User: The target is a DUF995 domain-containing protein from Amylibacter: MFRLVLLLIFLANPTLAQGWHLLDGKQIKSALTSRTISYGTEQQDFKATGKTLYQTQTDGHWGRWRVRGNKYCSQWPPNKAWTCYKIHASSDGRKLRFEDKSGKMLEGRYVDLN

The starting minibinder is: SSSSSFPFGGGAASAFRYDDRKFRRLLRRRGRRNPRIRRALEAVERARAAGDEDALADKKFDALEALANVMPAEEIRRRLQ

Co-folded model of the target and the binder:
């Protein structure tokens, strides 16, 4: 009985396989450059040129992105202000979380992973 | 608007709603004395003539950015709405 409970505890401990880690600036650049991230019905392309395309079901919106320190930053014309986010990556390499200054997270998935 | 713009900032989803004819007119006016704006307008018109919607959106972004370098964002929004 205790061995089955211990086995279930080991089998039910997938949080170690689903861990998240904060990316530094170099890791952010590698994680985003030339990649496409889906947020569900919306997605975002990150071009090596520093352009980014945010697509909804009906519209696309171009902006700029860059890495400053250990954050991803974006700017959306005609607005010239930059907004910056921490990025966390899942341990399996399939997901990213974008964290704003208030600690709110938005999760995205790479669209080109099987 | 607040729910759709999280990773790219609060203003992105509300941007780019502007009158295309006013946009082209403003680019022509400013392009007379600004070669960078004139070249940006030319790229927009080439993409439009080619029927390439992705390129058109990309060149419109370049042109909007070129305007933003010489005009405040609030003035751009006012003139293009």
């Amino acid at each position: 009985m205790f061995r089955l409970v211990l086995l279930l505890i080991f089998l039910a401990n997938p949080t170690l396989a689903q861990g998240w880690h904060l990316l530094d600036g170099k890791q952010i650049k590698s994680a985003l450059t030339s990649r496409t991230i889906s947020y569900g019905t919306e997605q975002q392309d990150f071009k090596a040129t520093g352009k980014t395309l945010y697509q909804t079901q009906t519209d696309g919106h171009w902006g700029r992105w860059r890495v400053r320190g250990n954050k991803y930053c974006s700017q959306w014309p005609p607005n010239k202000a930059w907004t910056c986010y921490k990025i966390h990556a899942s341990s399996d390499g399939r997901k990213l979380r974008f964290e704003d200054k208030s600690g709110k997270m938005l999760e995205g998935r790479y669209v080109d992973l099987n | 608007s607040s729910s759709s713009s999280f990773p790219f900032g609060g203003g992105a989803a509300s941007a780019f709603r502007y009158d295309d004819r006013k946009f082209r007119r403003l680019l022509r006016r400013r392009g007379r004395r600004n070669p960078r704006i004139r070249r940006a307008l030319e790229a927009v018109e080439r993409a439009r003539a080619a029927g390439d919607e992705d390129a058109l959106a990309d060149k419109k972004f370049d042109a909007l950015e070129a305007l933003a370098n010489v005009m405040p964002a609030e003035e751009i929004r006012r003139r293009l709405q």

All structures and changes in binding discussed here are computational predictions, not experimental observations.

What does the binder mutation I76W do?

Model: It is predicted to diminish binding. The binder has no reliable placement on the target with either isoleucine or tryptophan at this helix 4 position, so contacts cannot explain the drop. The starting design remains the baseline.

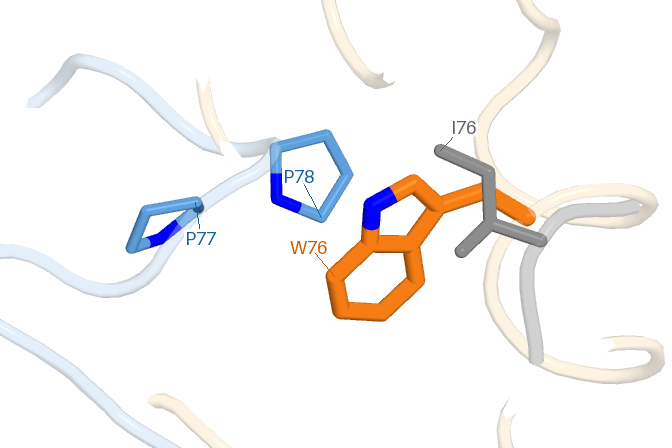
I76W near target Pro77 and Pro78, with the old binder laid onto the new pose, the old side chain gray, the new one orange and target residues blue. Only one of the repeated predictions is pictured each time, with dashes for its possible hydrogen bonds; a bond that most other predictions lack is treated as absent in the text.

User: What about E65L, in helix 3?

Model: This mutation is predicted to boost binding, and the design becomes the baseline. The binder now takes a defined position, with Leu65 against target Gln75, Pro77 and Lys80. A proline ring and the hydrocarbon stems of those two polar side chains probably suit leucine better than a carboxylate, which is costly to bury.

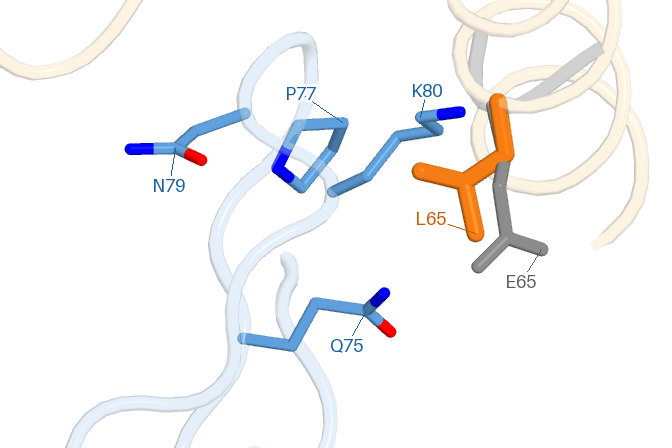
E65L with target Gln75, Pro77, Asn79 and Lys80, the old binder overlaid on the new pose.

User: And S5A/A12L?

Model: Predicted binding is essentially unchanged, so the baseline stays. Both positions lie in the binder's long N-terminal loop, and neither holds a lasting contact with the target before or after mutation.

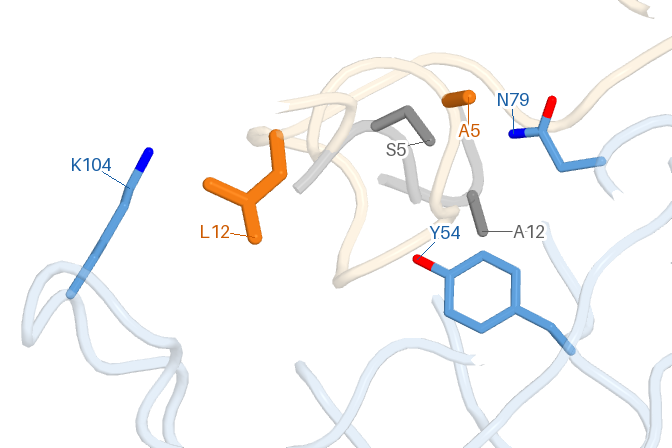
S5A/A12L with target Tyr54, Asn79 and Lys104.

User: How does A15H/R17H fare, further along that loop?

Model: It leaves predicted binding about level and is not kept. Position 15 stays uninvolved, while binder Arg17's salt bridge to target Asp59 becomes a hydrogen bond from histidine, which may partly substitute. Binder Phe16 also loses its backbone hydrogen bond to target His61, at no evident net cost.

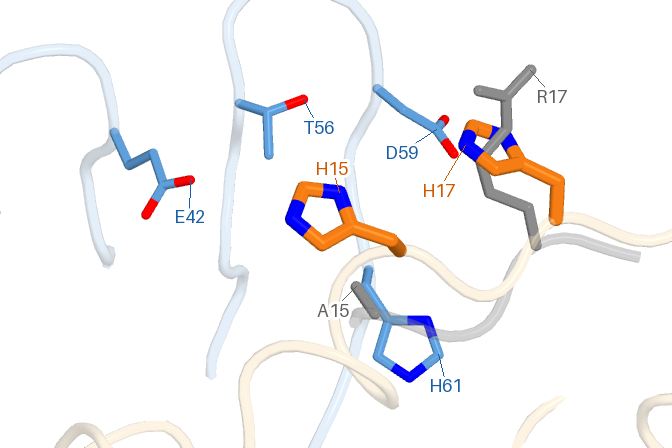
A15H/R17H with target Glu42, Thr56, Asp59 and His61.

User: What happens with F6M/P7W?

Model: Binding is expected to stay much the same, and the baseline holds. Loop residue 6 gives up a glancing contact with target Tyr85. Binder Pro7's backbone hydrogen bond to that tyrosine goes too, but Trp7 rests on target Tyr54, so losses and gains may cancel.

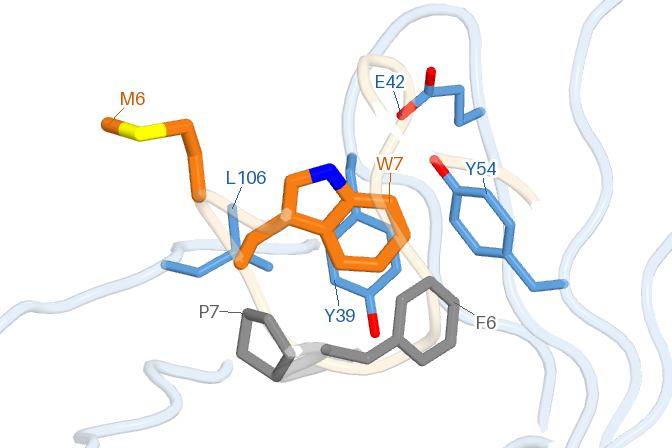
F6M/P7W with target Tyr39, Tyr54 and Leu106, the old binder overlaid on the new pose.

User: What does F16A do?

Model: It is predicted to diminish binding and is dropped. Binder Phe16 lies against target Pro78 and makes a backbone hydrogen bond to His61; with alanine, the binder's placement becomes uncertain. The ring probably helps anchor the loop in this baseline.

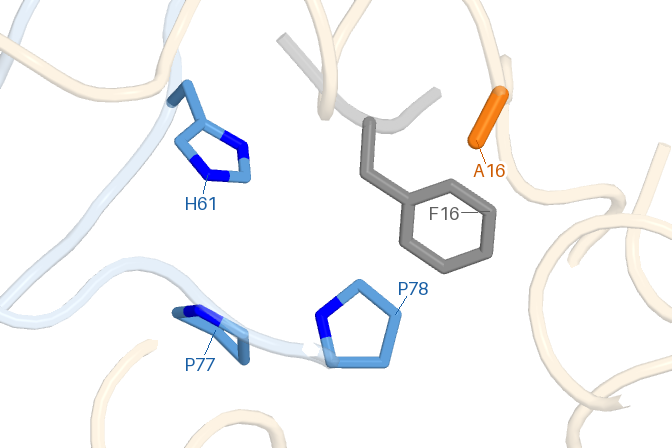
F16A laid onto the baseline pose, beside target His61, Pro77 and Pro78.

User: And F16I/A73L?

Model: This pair is also predicted to diminish binding, leaving the baseline in place. Binder Phe16 and Ala73, in helix 4, both meet target Pro78, and no dependable pose survives their replacement. Branched isoleucine may fit poorly, or leucine may crowd the proline; the design cannot separate the two.

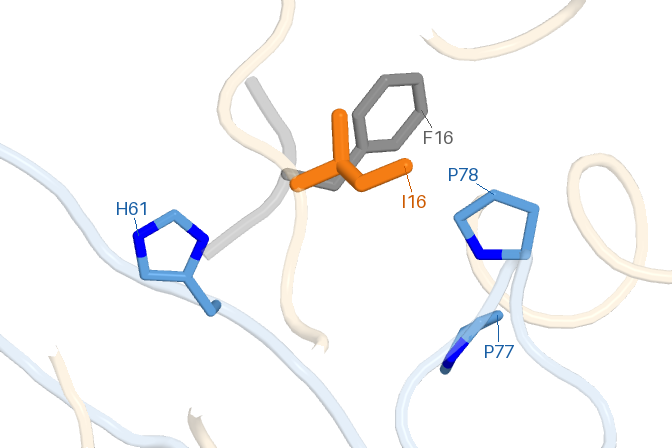
F16I with target His61, Pro77 and Pro78.

User: What about F6S/A15M/L65E?

Model: Together they are predicted to diminish binding, so none is kept. The binder shifts, and position 65 leaves target Gln75, Pro77 and Lys80 for a salt bridge with Arg64. Binder Asp58 switches from that arginine to target Lys51, which binder Phe61 and Asp62 also reach, while binder Ala57 leaves target Trp62. In the loop, Met15 meets target Asp59 and His61, and Ser6 only grazes the surface. Losing Leu65 is a plausible cause, given E65L, though it is not isolated here.

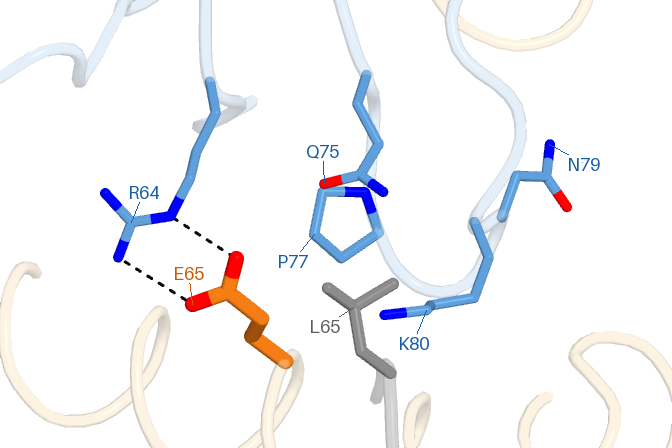
L65E with target Arg64, Gln75, Pro77 and Lys80.

User: How does D58E/R77E do?

Model: It is predicted to diminish binding sharply and is discarded. In the baseline, binder Asp58 forms a salt bridge with target Arg64, and binder Arg77 leans on target Pro78. The mutant has no trustworthy pose. A longer acid in helix 3, a charge reversal in helix 4, or both could be responsible.

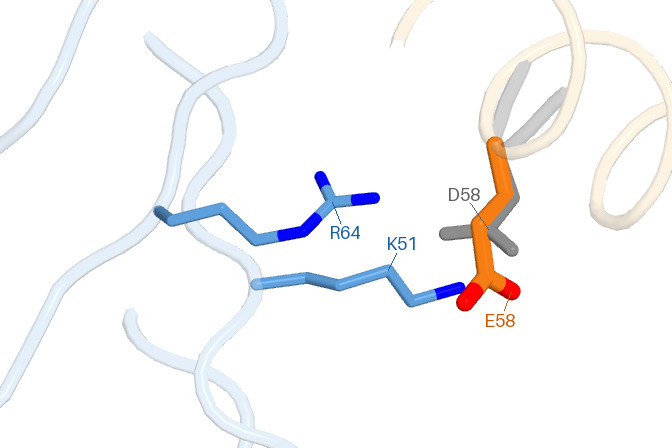
D58E laid onto the baseline pose, beside target Lys51 and Arg64.

User: What comes of D19N/A57I?

Model: This design is predicted to boost binding greatly and becomes the baseline. Loop position 19 has no stable target contact either way. In helix 3, Ala57 touches only target Trp62, whereas Ile57 also reaches Lys51. The binder resettles, bringing its Asp58 and Phe61 to target Lys51 and its Asp54 to Thr49, while losing Phe16's contacts and Asp58's bridge to target Arg64. Fuller hydrophobic packing by isoleucine is the likelier explanation, although the two mutations come together.

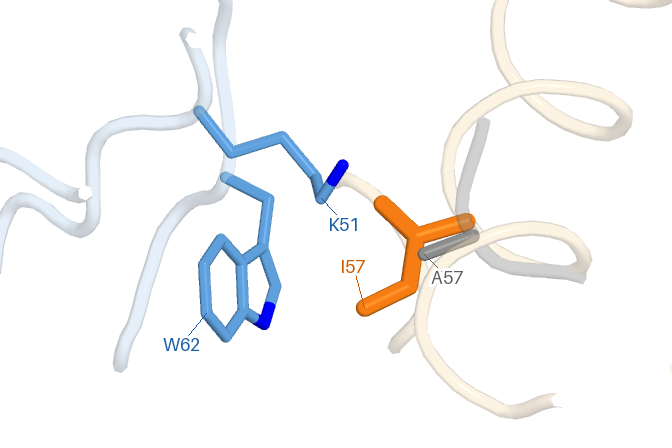
A57I with target Lys51 and Trp62, the old binder overlaid on the new pose.

User: And F8E/F61Y?

Model: The pair is predicted to diminish binding by a wide margin, so the baseline stands. Binder Phe8 makes a backbone hydrogen bond to target Trp76, whereas Glu8 merely brushes Tyr54 and Leu106. In helix 3, Tyr61 keeps Phe61's contacts with target Gly63, Arg64 and Pro77 but loses Lys51 and Trp62. The pose moves, and new backbone hydrogen bonds from binder Gly10 and Gly11 apparently fail to compensate. Added polarity at either position may be the problem.

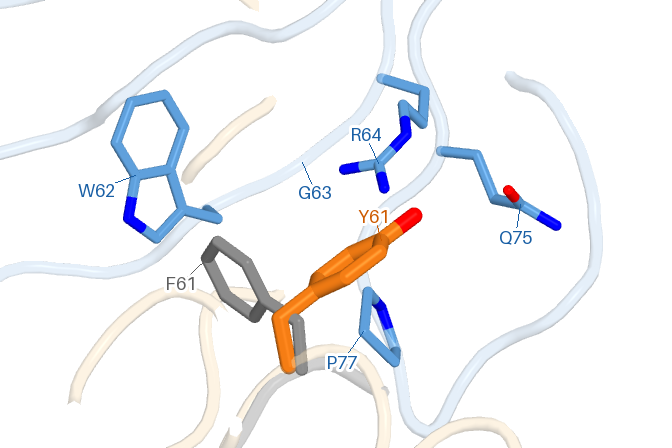
F61Y with target Trp62, Gly63, Arg64 and Pro77, the old binder overlaid on the new pose.

User: What does G9L/F61M/N69D do?

Model: It is predicted to boost binding, and all three mutations enter the baseline. Binder Leu9 settles against target Trp76, which glycine only skims. Met61 keeps the same target partners as phenylalanine. Further along helix 3, Asp69 turns a hydrogen bond with target Lys80 into a salt bridge. Binder Asp58 also regains target Arg64, and binder Phe8 adds a backbone hydrogen bond to target Tyr85. Better packing and charge pairing could both contribute, but no single mutation can take the credit.

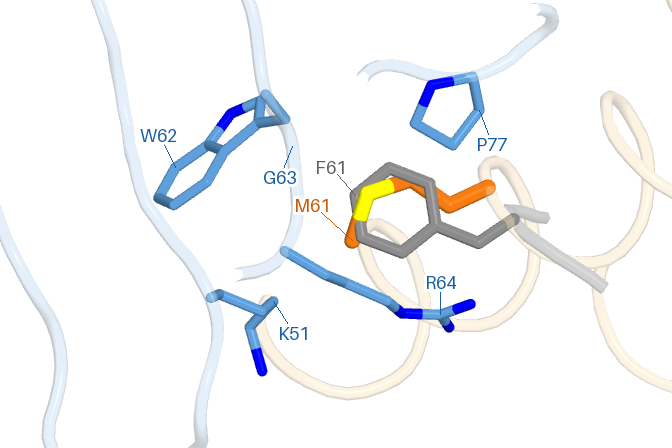
F61M with target Lys51, Trp62, Gly63, Arg64 and Pro77.

User: How about I57N/D62E?

Model: These mutations are predicted to diminish binding and are not adopted. Binder Asn57 still touches target Trp62 but no longer Lys51, while Glu62 preserves Asp62's salt bridge to target Arg64. Binder Phe8 also leaves target Phe98, and binder Asp58 loses a backbone hydrogen bond to Arg64. A preference for a sizeable nonpolar residue at 57 would fit both this design and D19N/A57I, though the longer acid may matter too.

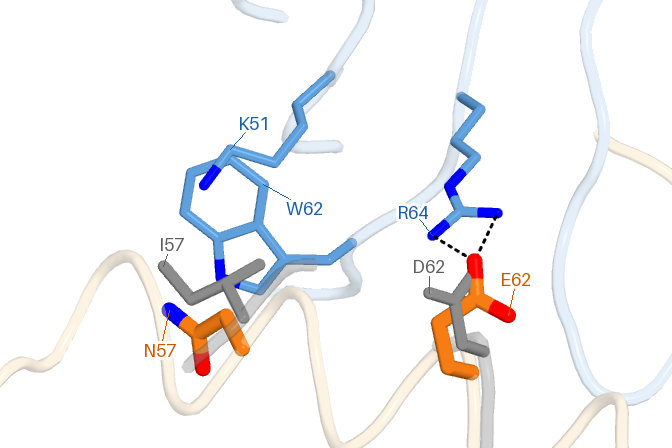
I57N/D62E with target Lys51, Trp62 and Arg64.

User: And L64Y?

Model: Tyrosine here is predicted to diminish binding, so leucine stays. Both side chains reach from helix 3 to target Pro77 and Pro78, and binder Ala68 even gains a contact with Pro78. The contacts do not explain the loss.

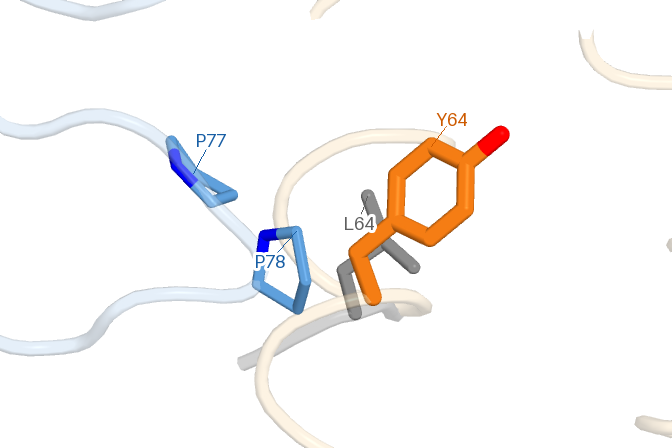
L64Y with target Pro77 and Pro78.

User: What about F16M/R77Y?

Model: Little change in binding is predicted, and the baseline is retained. In it, binder Phe16 again engages target His61 and Pro78, whereas Met16 hardly reaches His61. Binder Tyr77 stays on target Pro78 but lacks arginine's hydrogen bond to Asn79, and binder Phe8 loses its backbone bond to target Tyr85. These lost interactions seem dispensable here.

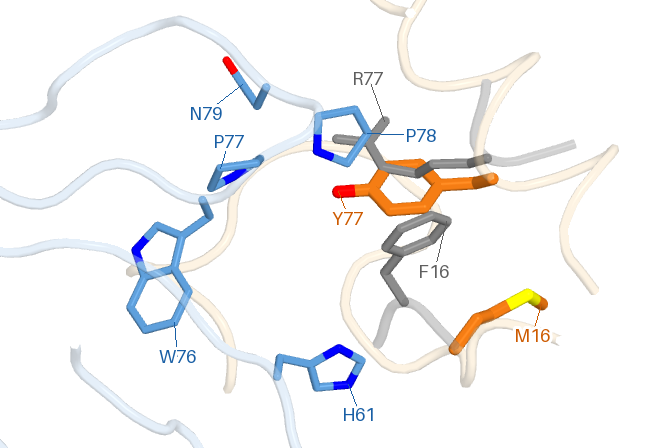
F16M/R77Y with target His61, Trp76, Pro78 and Asn79.

User: What does F16T do?

Model: Predicted binding holds about steady, and the mutation is not carried forward. Binder Thr16 makes no persistent contact, giving up target His61 and Pro78. Binder Phe8 meanwhile trades its Tyr85 hydrogen bond and Phe98 contact on the target for Tyr54 and Trp76. Compared with F16A, this suggests that the interface now depends less on position 16, although the substitutions differ as well as the baselines.

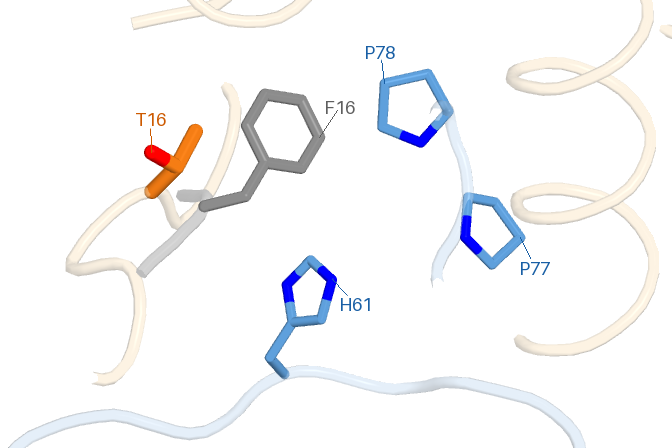
F16T with target His61, Pro77 and Pro78.

User: Which design is best overall?

Model: The one carrying G9L/D19N/A57I/F61M/E65L/N69D, a combination predicted to boost binding greatly over the start, with a confidently modelled interface.

Its sequence is: SSSSSFPFLGGAASAFRYNDRKFRRLLRRRGRRNPRIRRALEAVERARAAGDEDALIDKKMDALLALADVMPAEEIRRRLQ

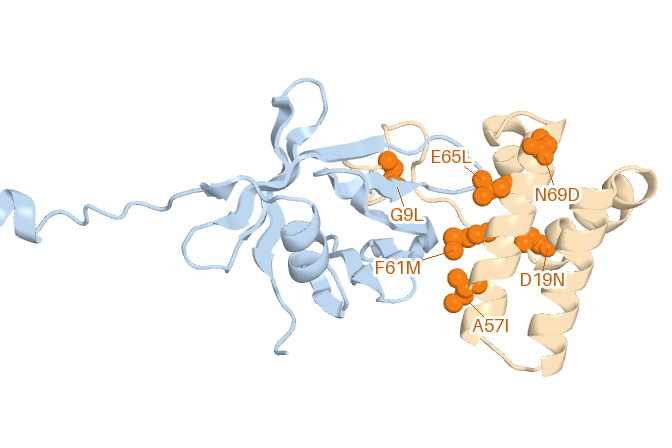
The final complex, with the target pale blue, the binder pale orange and side chains that differ from the start as orange spheres.

User: What does this target want from a binder?

Model: The predictions favor a nonpolar face on binder helix 3: Ile57 on target Lys51 and Trp62, Met61 spanning from those residues to Pro77, Leu64 on Pro77 and Pro78, and Leu65 on Gln75, Pro77 and Lys80. Single mutations support the two leucines; the evidence for the others comes from combinations.

Around that face, the favored design pairs acids with the target's basic residues: binder Asp54 with Lys51, Asp58 and Asp62 with Arg64, and Asp69 with Lys80. The binder's loop adds hydrophobic contacts, with Phe8 among target Tyr39, Tyr85, Phe98 and Leu106, and Leu9 on Trp76, while helix 4 covers target Pro78.

The predictions argue against glutamate at binder position 65, tyrosine at 64, and the pairs F8E/F61Y, D58E/R77E and I57N/D62E. They show no gain from added hydrophobicity at loop positions 5 and 12, and they favor keeping Phe16 at least until the rest of the interface is well developed.